Fitting a helical minibinder to ribosomal protein bS20

This site on the small ribosomal subunit protein bS20 from Alphaproteobacteria poses a mixed chemical problem: its helices present hydrophobic side chains interspersed with lysines and arginines. A binder has to cover the greasy surface while leaving those positive charges either solvated or paired. Every structure and binding effect described here is inferred by computation, and none has been measured.

The target sequence is: MANHKSAKKRSRQALKRNQVNRSLMSKIRKNINDFKQQILSKQTTEIHKSFAKINSSLARAAKKGLIKKEYVSRKLSSLSEQINKI

The starting binder, 67 residues long, is: SAAERLARAASRLLALFEQAEEAHGKDPERHDRVSRRIGDVLDEMIDIVEAAEEDRERRLRSGGPNQ

The predicted pose of the binder on its target:
Amino acid sequence: MANHKSAKKRSRQALKRNQVNRSLMSKIRKNINDFKQQILSKQTTEIHKSFAKINSSLARAAKKGLIKKEYVSRKLSSLSEQINKI
Amino acid sequence: SAAERLARAASRLLALFEQAEEAHGKDPERHDRVSRRIGDVLDEMIDIVEAAEEDRERRLRSGGPNQ
């Protein structure tokens, strides 16, 4: 009973975590693809918006542990600073 | 060219994020390597933007290329 309930709880938490990760990945995919499109079309205003969305998605991914924060947090801050200069 | 370099870097970033999701909670060594590579791509994107901004500033100071 205890092992079954523990396995069921871990399975339920894994399913919830998997759903959140899929939603985050879907947003990251969309934001990166939008960014690529705006760069290729050279629409400056939309590039700034797309850049900000990518930066926000990366920060969220680091906070959720999808990527290791220690490798990216300084760089995300630098990207955010570049976006603000625009 | 800067636009093409950023677009390529963004494509690599997306691919690395998909690899990070796949490795997360399953393969700690791969997850670490992929996360570090994501950081490297971010460094490249920062360098591309900084170089493009410096080049733009240089042109503004020069007063234009025709003269």
């Amino acid at each position: 009973m205890a092992n079954h309930k523990s396995a069921k709880k871990r399975s339920r938490q894994a399913l919830k975590r998997n759903q959140v990760n899929r939603s985050l990945m879907s947003k990251i995919r969309k934001n990166i693809n939008d960014f690529k499109q705006q760069i290729l079309s050279k629409q400056t205003t939309e590039i700034h918006k797309s850049f900000a969305k990518i930066n926000s998605s990366l920060a969220r991914a680091a906070k959720k542990g999808l990527i290791k924060k220690e490798y990216v947090s300084r760089k995300l801050s630098s990207l955010s600073e570049q976006i603000n200069k625009i | 060219s800067a636009a093409e370099r950023l677009a390529r870097a963004a494509s690599r970033l997306l691919a690395l994020f998909e690899q990070a999701e796949e490795a997360h909670g399953k393969d700690p060594e791969r997850h670490d390597r992929v996360s570090r590579r994501i950081g490297d791509v971010l460094d490249e994107m920062i360098d591309i933007v900084e170089a493009a901004e410096e080049d733009r500033e240089r042109r503004l100071r020069s007063g234009g290329p025709n003269q």

The binder meets the target with two helices. Helix 1 lies along the target from Met25 to Ile39, while helix 2 mainly follows the stretch from Leu66 to Gln82. Each variant adds one mutation to the running best, which at first is the starting binder.

1. There is reason to expect that Gly39 to Asp weakens binding. Gly39, in binder helix 2, only grazes target Tyr71, Val72 and Lys75, and with Asp there the binder cannot be placed reliably. An acid near a lysine looks attractive on paper, but a glycine facing the target may mark a spot with little room for a side chain. Gly39 stays.

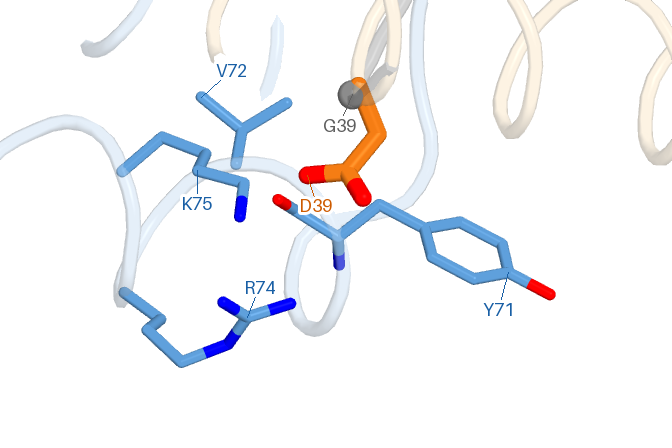
Gly39 to Asp beside target Tyr71, Val72, Arg74 and Lys75, with the old residue gray, the new one orange and the target's residues blue. In every panel, a dashed line is a polar contact in that particular model; the discussion ignores those that don't recur across predictions.

2. Change Leu13 to Tyr, and the binder is predicted to bind far less readily. Leu13 in helix 1 rests against target Ile32, a simple pairing of aliphatic side chains. The Tyr variant has no trustworthy binding geometry, so its contacts are unknown. Plausibly the ring is too bulky, or its hydroxyl is costly to bury. Leu13 stays.

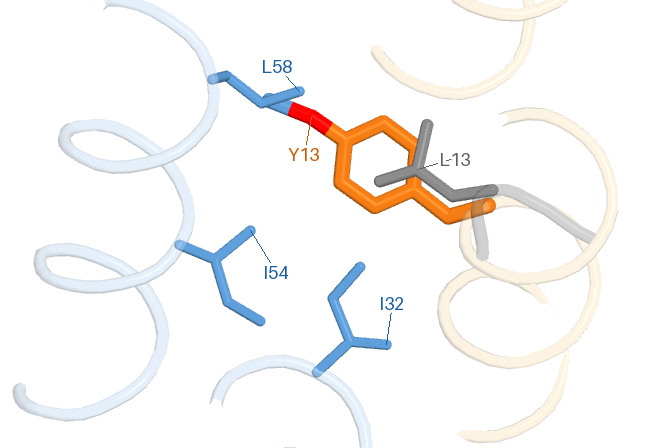
Leu13 to Tyr, with target Ile32, Ile54 and Leu58.

3. For Ile46 to Leu, the prediction is essentially no change from the running best. Ile46 in helix 2 touches target Lys75, Ser78 and Leu79. Leu keeps the last two and trades Lys75 for Gln82, while binder Met45 loses target Phe35. The two isomers have the same bulk, and redistributing it seems to achieve little. The mutation is not kept.

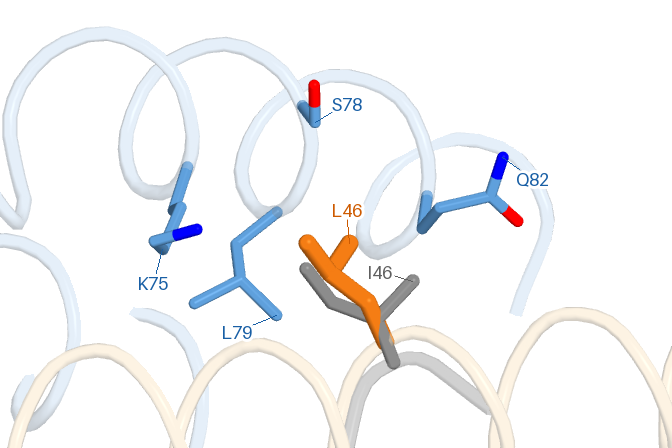
Ile46 to Leu, with target Lys75, Ser78, Leu79 and Gln82.

4. Upon mutating Ala2 to His, the complex is expected to form about as readily. This position lies at the start of helix 1, and neither residue makes lasting contact with the target, which probably explains the indifference. Ala2 stays.

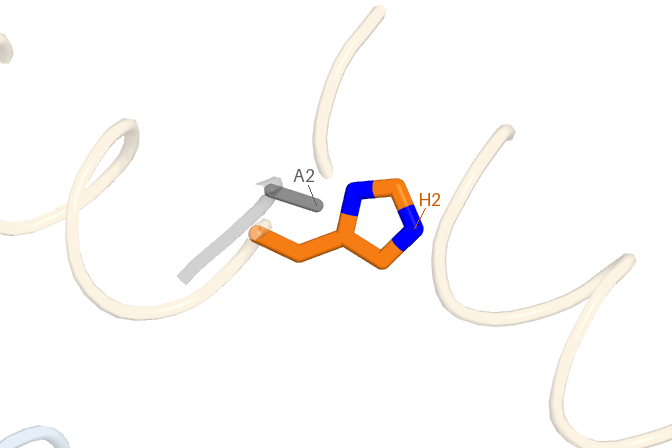
Ala2 to His, with no target residue near enough to draw.

5. There is reason to expect that Ile46 to Ala makes binding much stronger. Ala gives up target Lys75 and Ser78 and touches only Leu79. Binder Met45 moves from target Phe35 to Leu79, binder Val49 leaves target Phe51, and binder Asp32 no longer sits near the like charge of target Glu70. Since the equally bulky Leu makes little difference, the likely reason is size: a methyl group may let helix 2 settle better along the target. This becomes the running best.

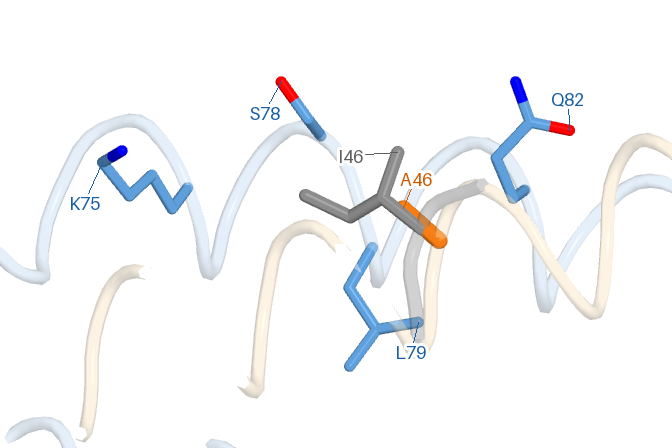
Ile46 to Ala, with target Lys75, Ser78, Leu79 and Gln82.

6. Change Glu53 to Asn, and the binder is predicted to bind more readily. Glu53, farther along helix 2, only brushes target Lys85 and Ile86. Asn hydrogen-bonds to both the backbone and the side chain of target Gln82 and lies against Lys85. Binder Arg56 also gains a hydrogen bond to the Lys85 backbone. A short amide that can both donate and accept seems well suited to the end of this target helix. Asn53 is carried forward with Ala46.

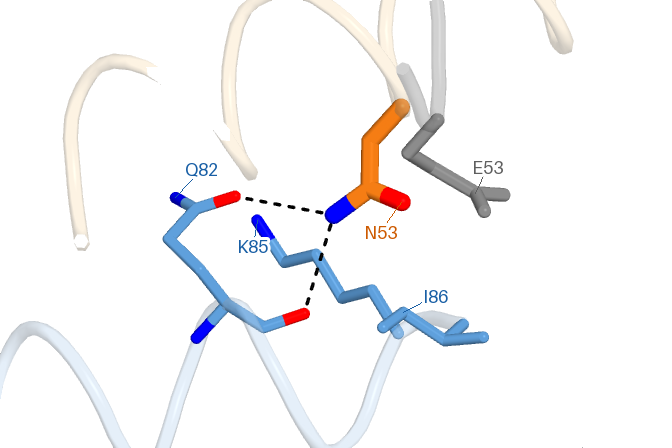
Glu53 to Asn, with target Gln82, Lys85 and Ile86.

7. For Arg56 to Ala, predicted binding is about level with the running best. Shortening this helix 2 residue removes its hydrogen bond to the backbone of target Lys85 and leaves no persistent contact. That bond appears to be worth little, perhaps because water replaces it easily, which suggests that Asn53 helps mainly through its own contacts. Arg56 stays.

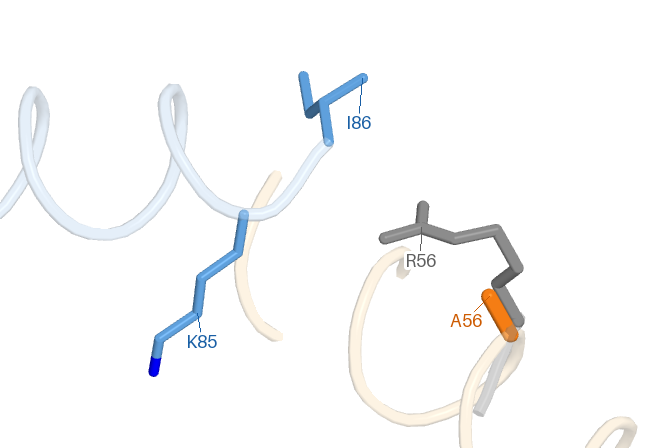
Arg56 to Ala, with target Lys85 and Ile86.

8. Upon mutating Asn53 to Asp, the complex is expected to form far less readily. The hydrogen bonds to target Gln82 and the packing against Lys85 disappear, leaving a faint touch on Ile86. Binder Val49 also loses target Ile86, and binder Arg56 loses its bond to Lys85. Asp has nearly the shape of Asn but, like the original Glu, has a charged side chain with no hydrogen to donate. The neutral amide is therefore probably what matters, and Asn53 stays.

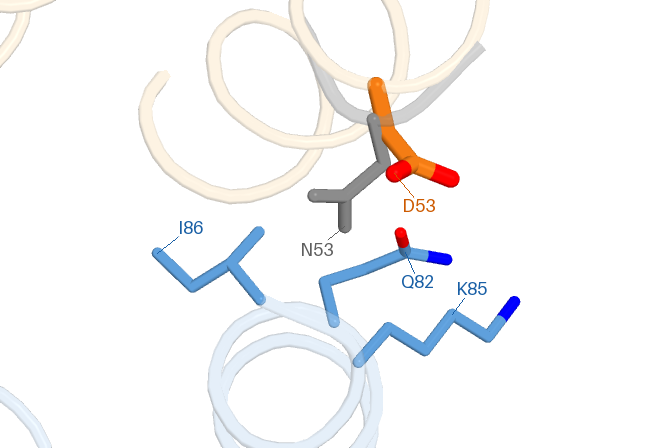
Asn53 to Asp, with target Gln82, Lys85 and Ile86.

9. There is reason to expect that Phe17 to Lys strengthens binding. Phe17 in helix 1 contacts target Met25, Ile28, Leu58 and Ile67. Lys keeps the first two, presumably through its methylene chain, and adds a hydrogen bond to the Met25 backbone. It also comes near the positive charge of target Arg29, and binder Glu21 loses target Leu66. The new bond may outweigh these costs, though the contacts do not fully explain the gain. Lys17 joins the running best.

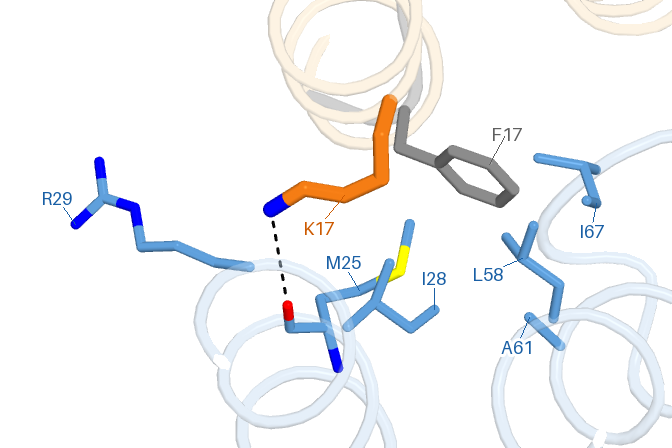
Phe17 to Lys, with target Met25, Ile28, Arg29, Leu58, Ala61 and Ile67.

10. Change Leu13 to Val, and the binder is predicted to bind less readily. The binder shifts, and residue 13 leaves target Ile32 for Ile54 and Leu58. Binder Leu6 trades target Phe35 and Ile39 for Ile47, and binder Ala7 loses target Leu40. Binder Ala3 and Leu14 pick up target Gln43 and Ile54, respectively. With both Tyr and Val faring worse, Leu seems to have the size and shape that seat helix 1, and it stays.

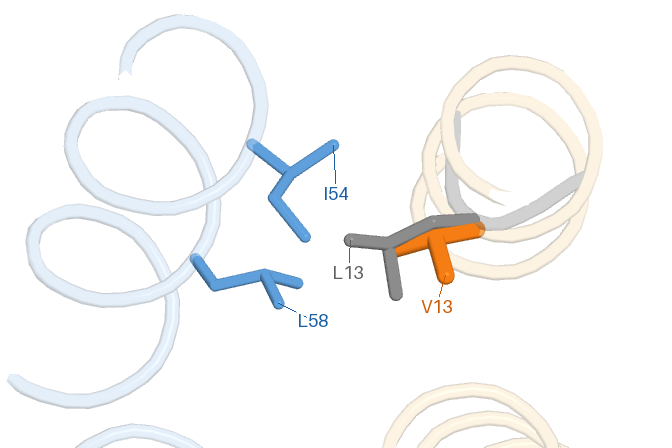
Leu13 to Val, with target Ile54 and Leu58 and the old binder overlaid on the new pose.

11. For Ala10 to Ile, the prediction is a large step down from the running best. Ala10 in helix 1 sits against target Lys36, whereas Ile meets Ser50, Phe51 and Ile54 in a displaced pose. Again binder Leu6 and Ala7 lose target Phe35, Ile39 and Leu40, with Leu6 moving to Ile47, and binder Leu13 gains target Ile54 and Leu58. The branched side chain probably cannot fit where the methyl does, and the new hydrophobic contacts do not compensate. Ala10 stays.

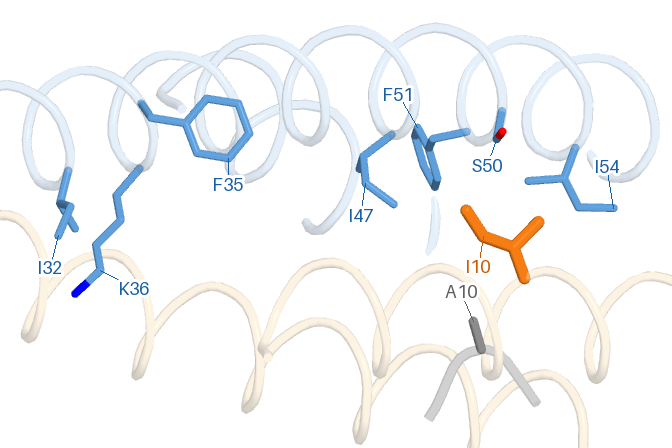
Ala10 to Ile, with target Ile32, Phe35, Lys36, Ile47, Ser50, Phe51 and Ile54.

12. Upon mutating Leu6 to Lys, the complex is expected to form much less readily. Leu6, early in helix 1, covers target Phe35 and Ile39, while Lys scarcely reaches Ile39. Unlike Lys17, this lysine gains no hydrogen bond in return, so the likely cost is the loss of a hydrophobic anchor. Leu6 stays.

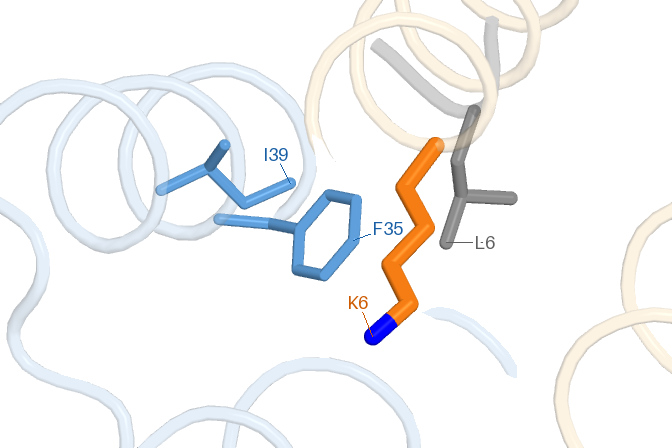
Leu6 to Lys, with target Phe35 and Ile39.

13. There is reason to expect that His24 to Asn makes binding neither stronger nor weaker. His24, in the loop between the binder's helices, leans on target Leu66, and Asn only skims Gly65 and Leu66. That bit of packing apparently contributes little. His24 stays.

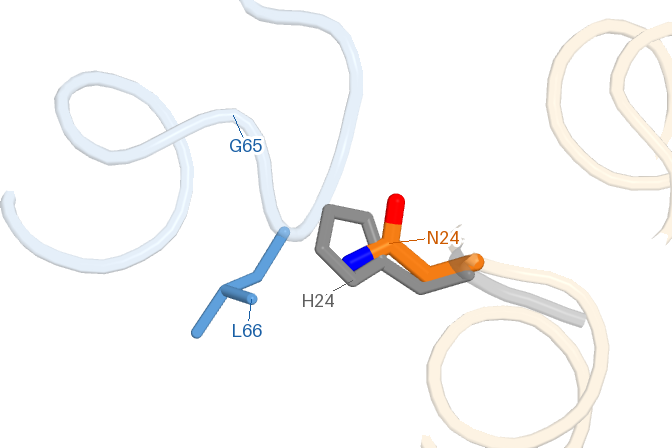
His24 to Asn, with target Gly65 and Leu66.

14. Change Glu50 to Lys, and the binder is predicted to bind much as before. Both residues lie against target Gln82 from helix 2. Their partner is neutral and either long side chain can supply the contact, which may be why reversing the charge is tolerated. Glu50 stays.

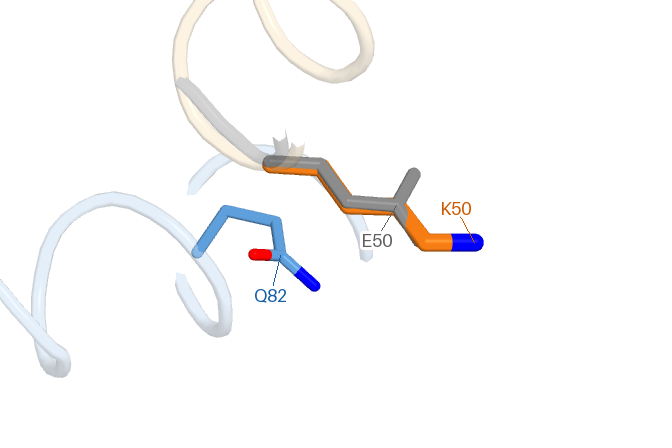
Glu50 to Lys, with target Gln82.

15. For Ser62 to Arg, computed binding shows no real change from the running best. The position is in the binder's C-terminal tail, where neither residue holds on to the target, so the added charge probably just faces solvent. Ser62 stays.

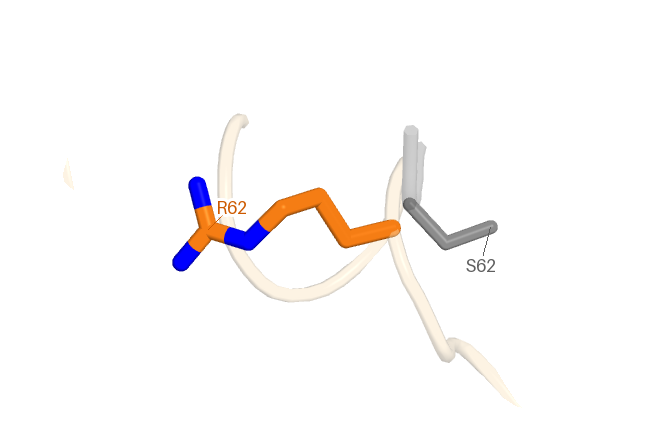
Ser62 to Arg, with no target residue near enough to draw.

16. Upon mutating His24 to Met, the complex is expected to form less readily. Met rests on target Leu66 just as His does, so the contacts do not explain the drop. Since Asn is tolerated, this binder loop may prefer a polar residue, but that is a guess. His24 stays.

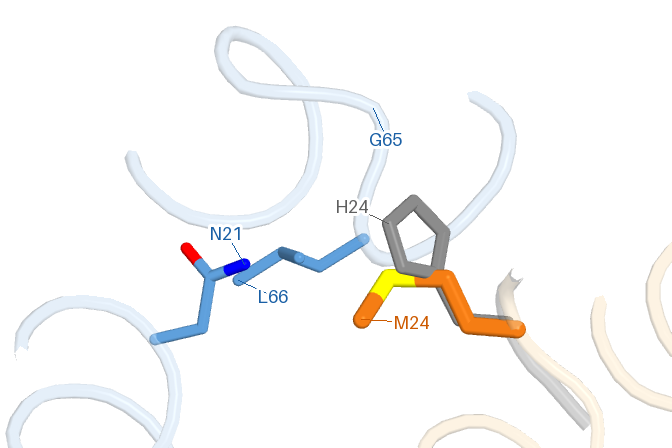
His24 to Met, with target Asn21, Gly65 and Leu66.

17. There is reason to expect that Glu4 to Tyr leaves binding about the same. Neither side chain at this helix 1 position keeps contact with the target, so the aromatic ring seems to have nothing to bury itself against. Glu4 stays.

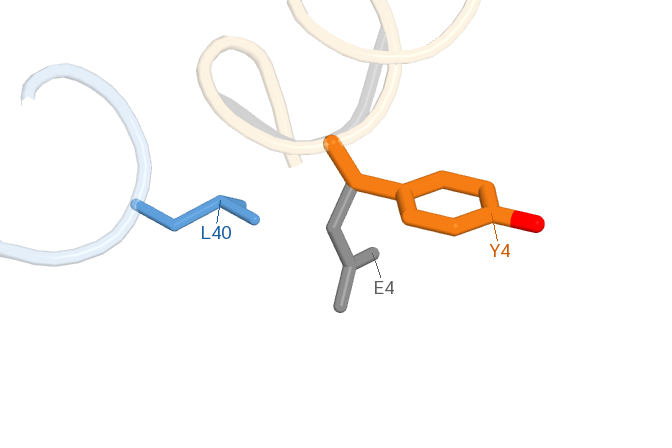
Glu4 to Tyr, with target Leu40.

The best design overall is variant 9, which combines Ile46 to Ala, Glu53 to Asn and Phe17 to Lys. It is predicted to bind far better than the starting binder, and its interface is modelled with confidence.

Its sequence is: SAAERLARAASRLLALKEQAEEAHGKDPERHDRVSRRIGDVLDEMADIVEAANEDRERRLRSGGPNQ

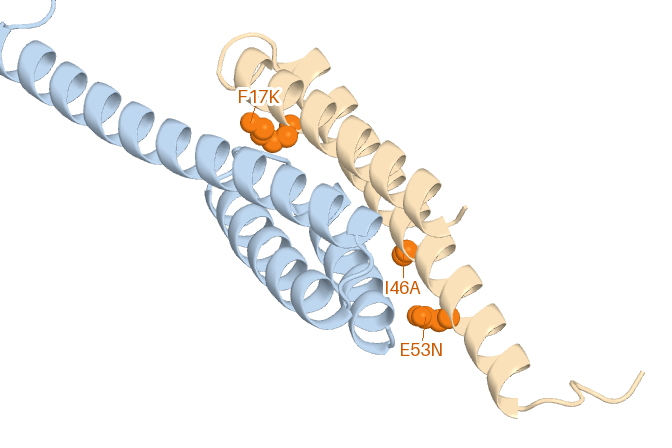
The whole final complex, with the target pale blue, the binder pale orange and the side chains that differ from the start as orange spheres.

On binder helix 1, the predictions favor Leu6 against target Phe35 and Ile39, a small Ala10 against Lys36, and Leu13 against Ile32. At binder position 17 they prefer Lys, which offers both packing and a hydrogen bond to the target Met25 backbone, over Phe. On helix 2 they favor Gly over Asp at 39, a small side chain at 46 facing target Leu79, and a neutral amide at 53 for target Gln82.

The modelled interface also has binder Leu14 and Leu42 in hydrophobic contacts, and salt bridges from binder Glu18, Asp32 and Asp43 to target Arg29, Lys68 and Lys75, respectively, though no variant tests these. The substitutions tried at binder positions 2, 4, 50, 56 and 62 matter little.

The predictions argue against Lys at binder position 6, bulk at 10 or 46, Tyr or Val at 13, Met at 24, and acids at 39 or 53. Basic as this target is, they favor local fit and hydrogen bonding over simply adding negative charge.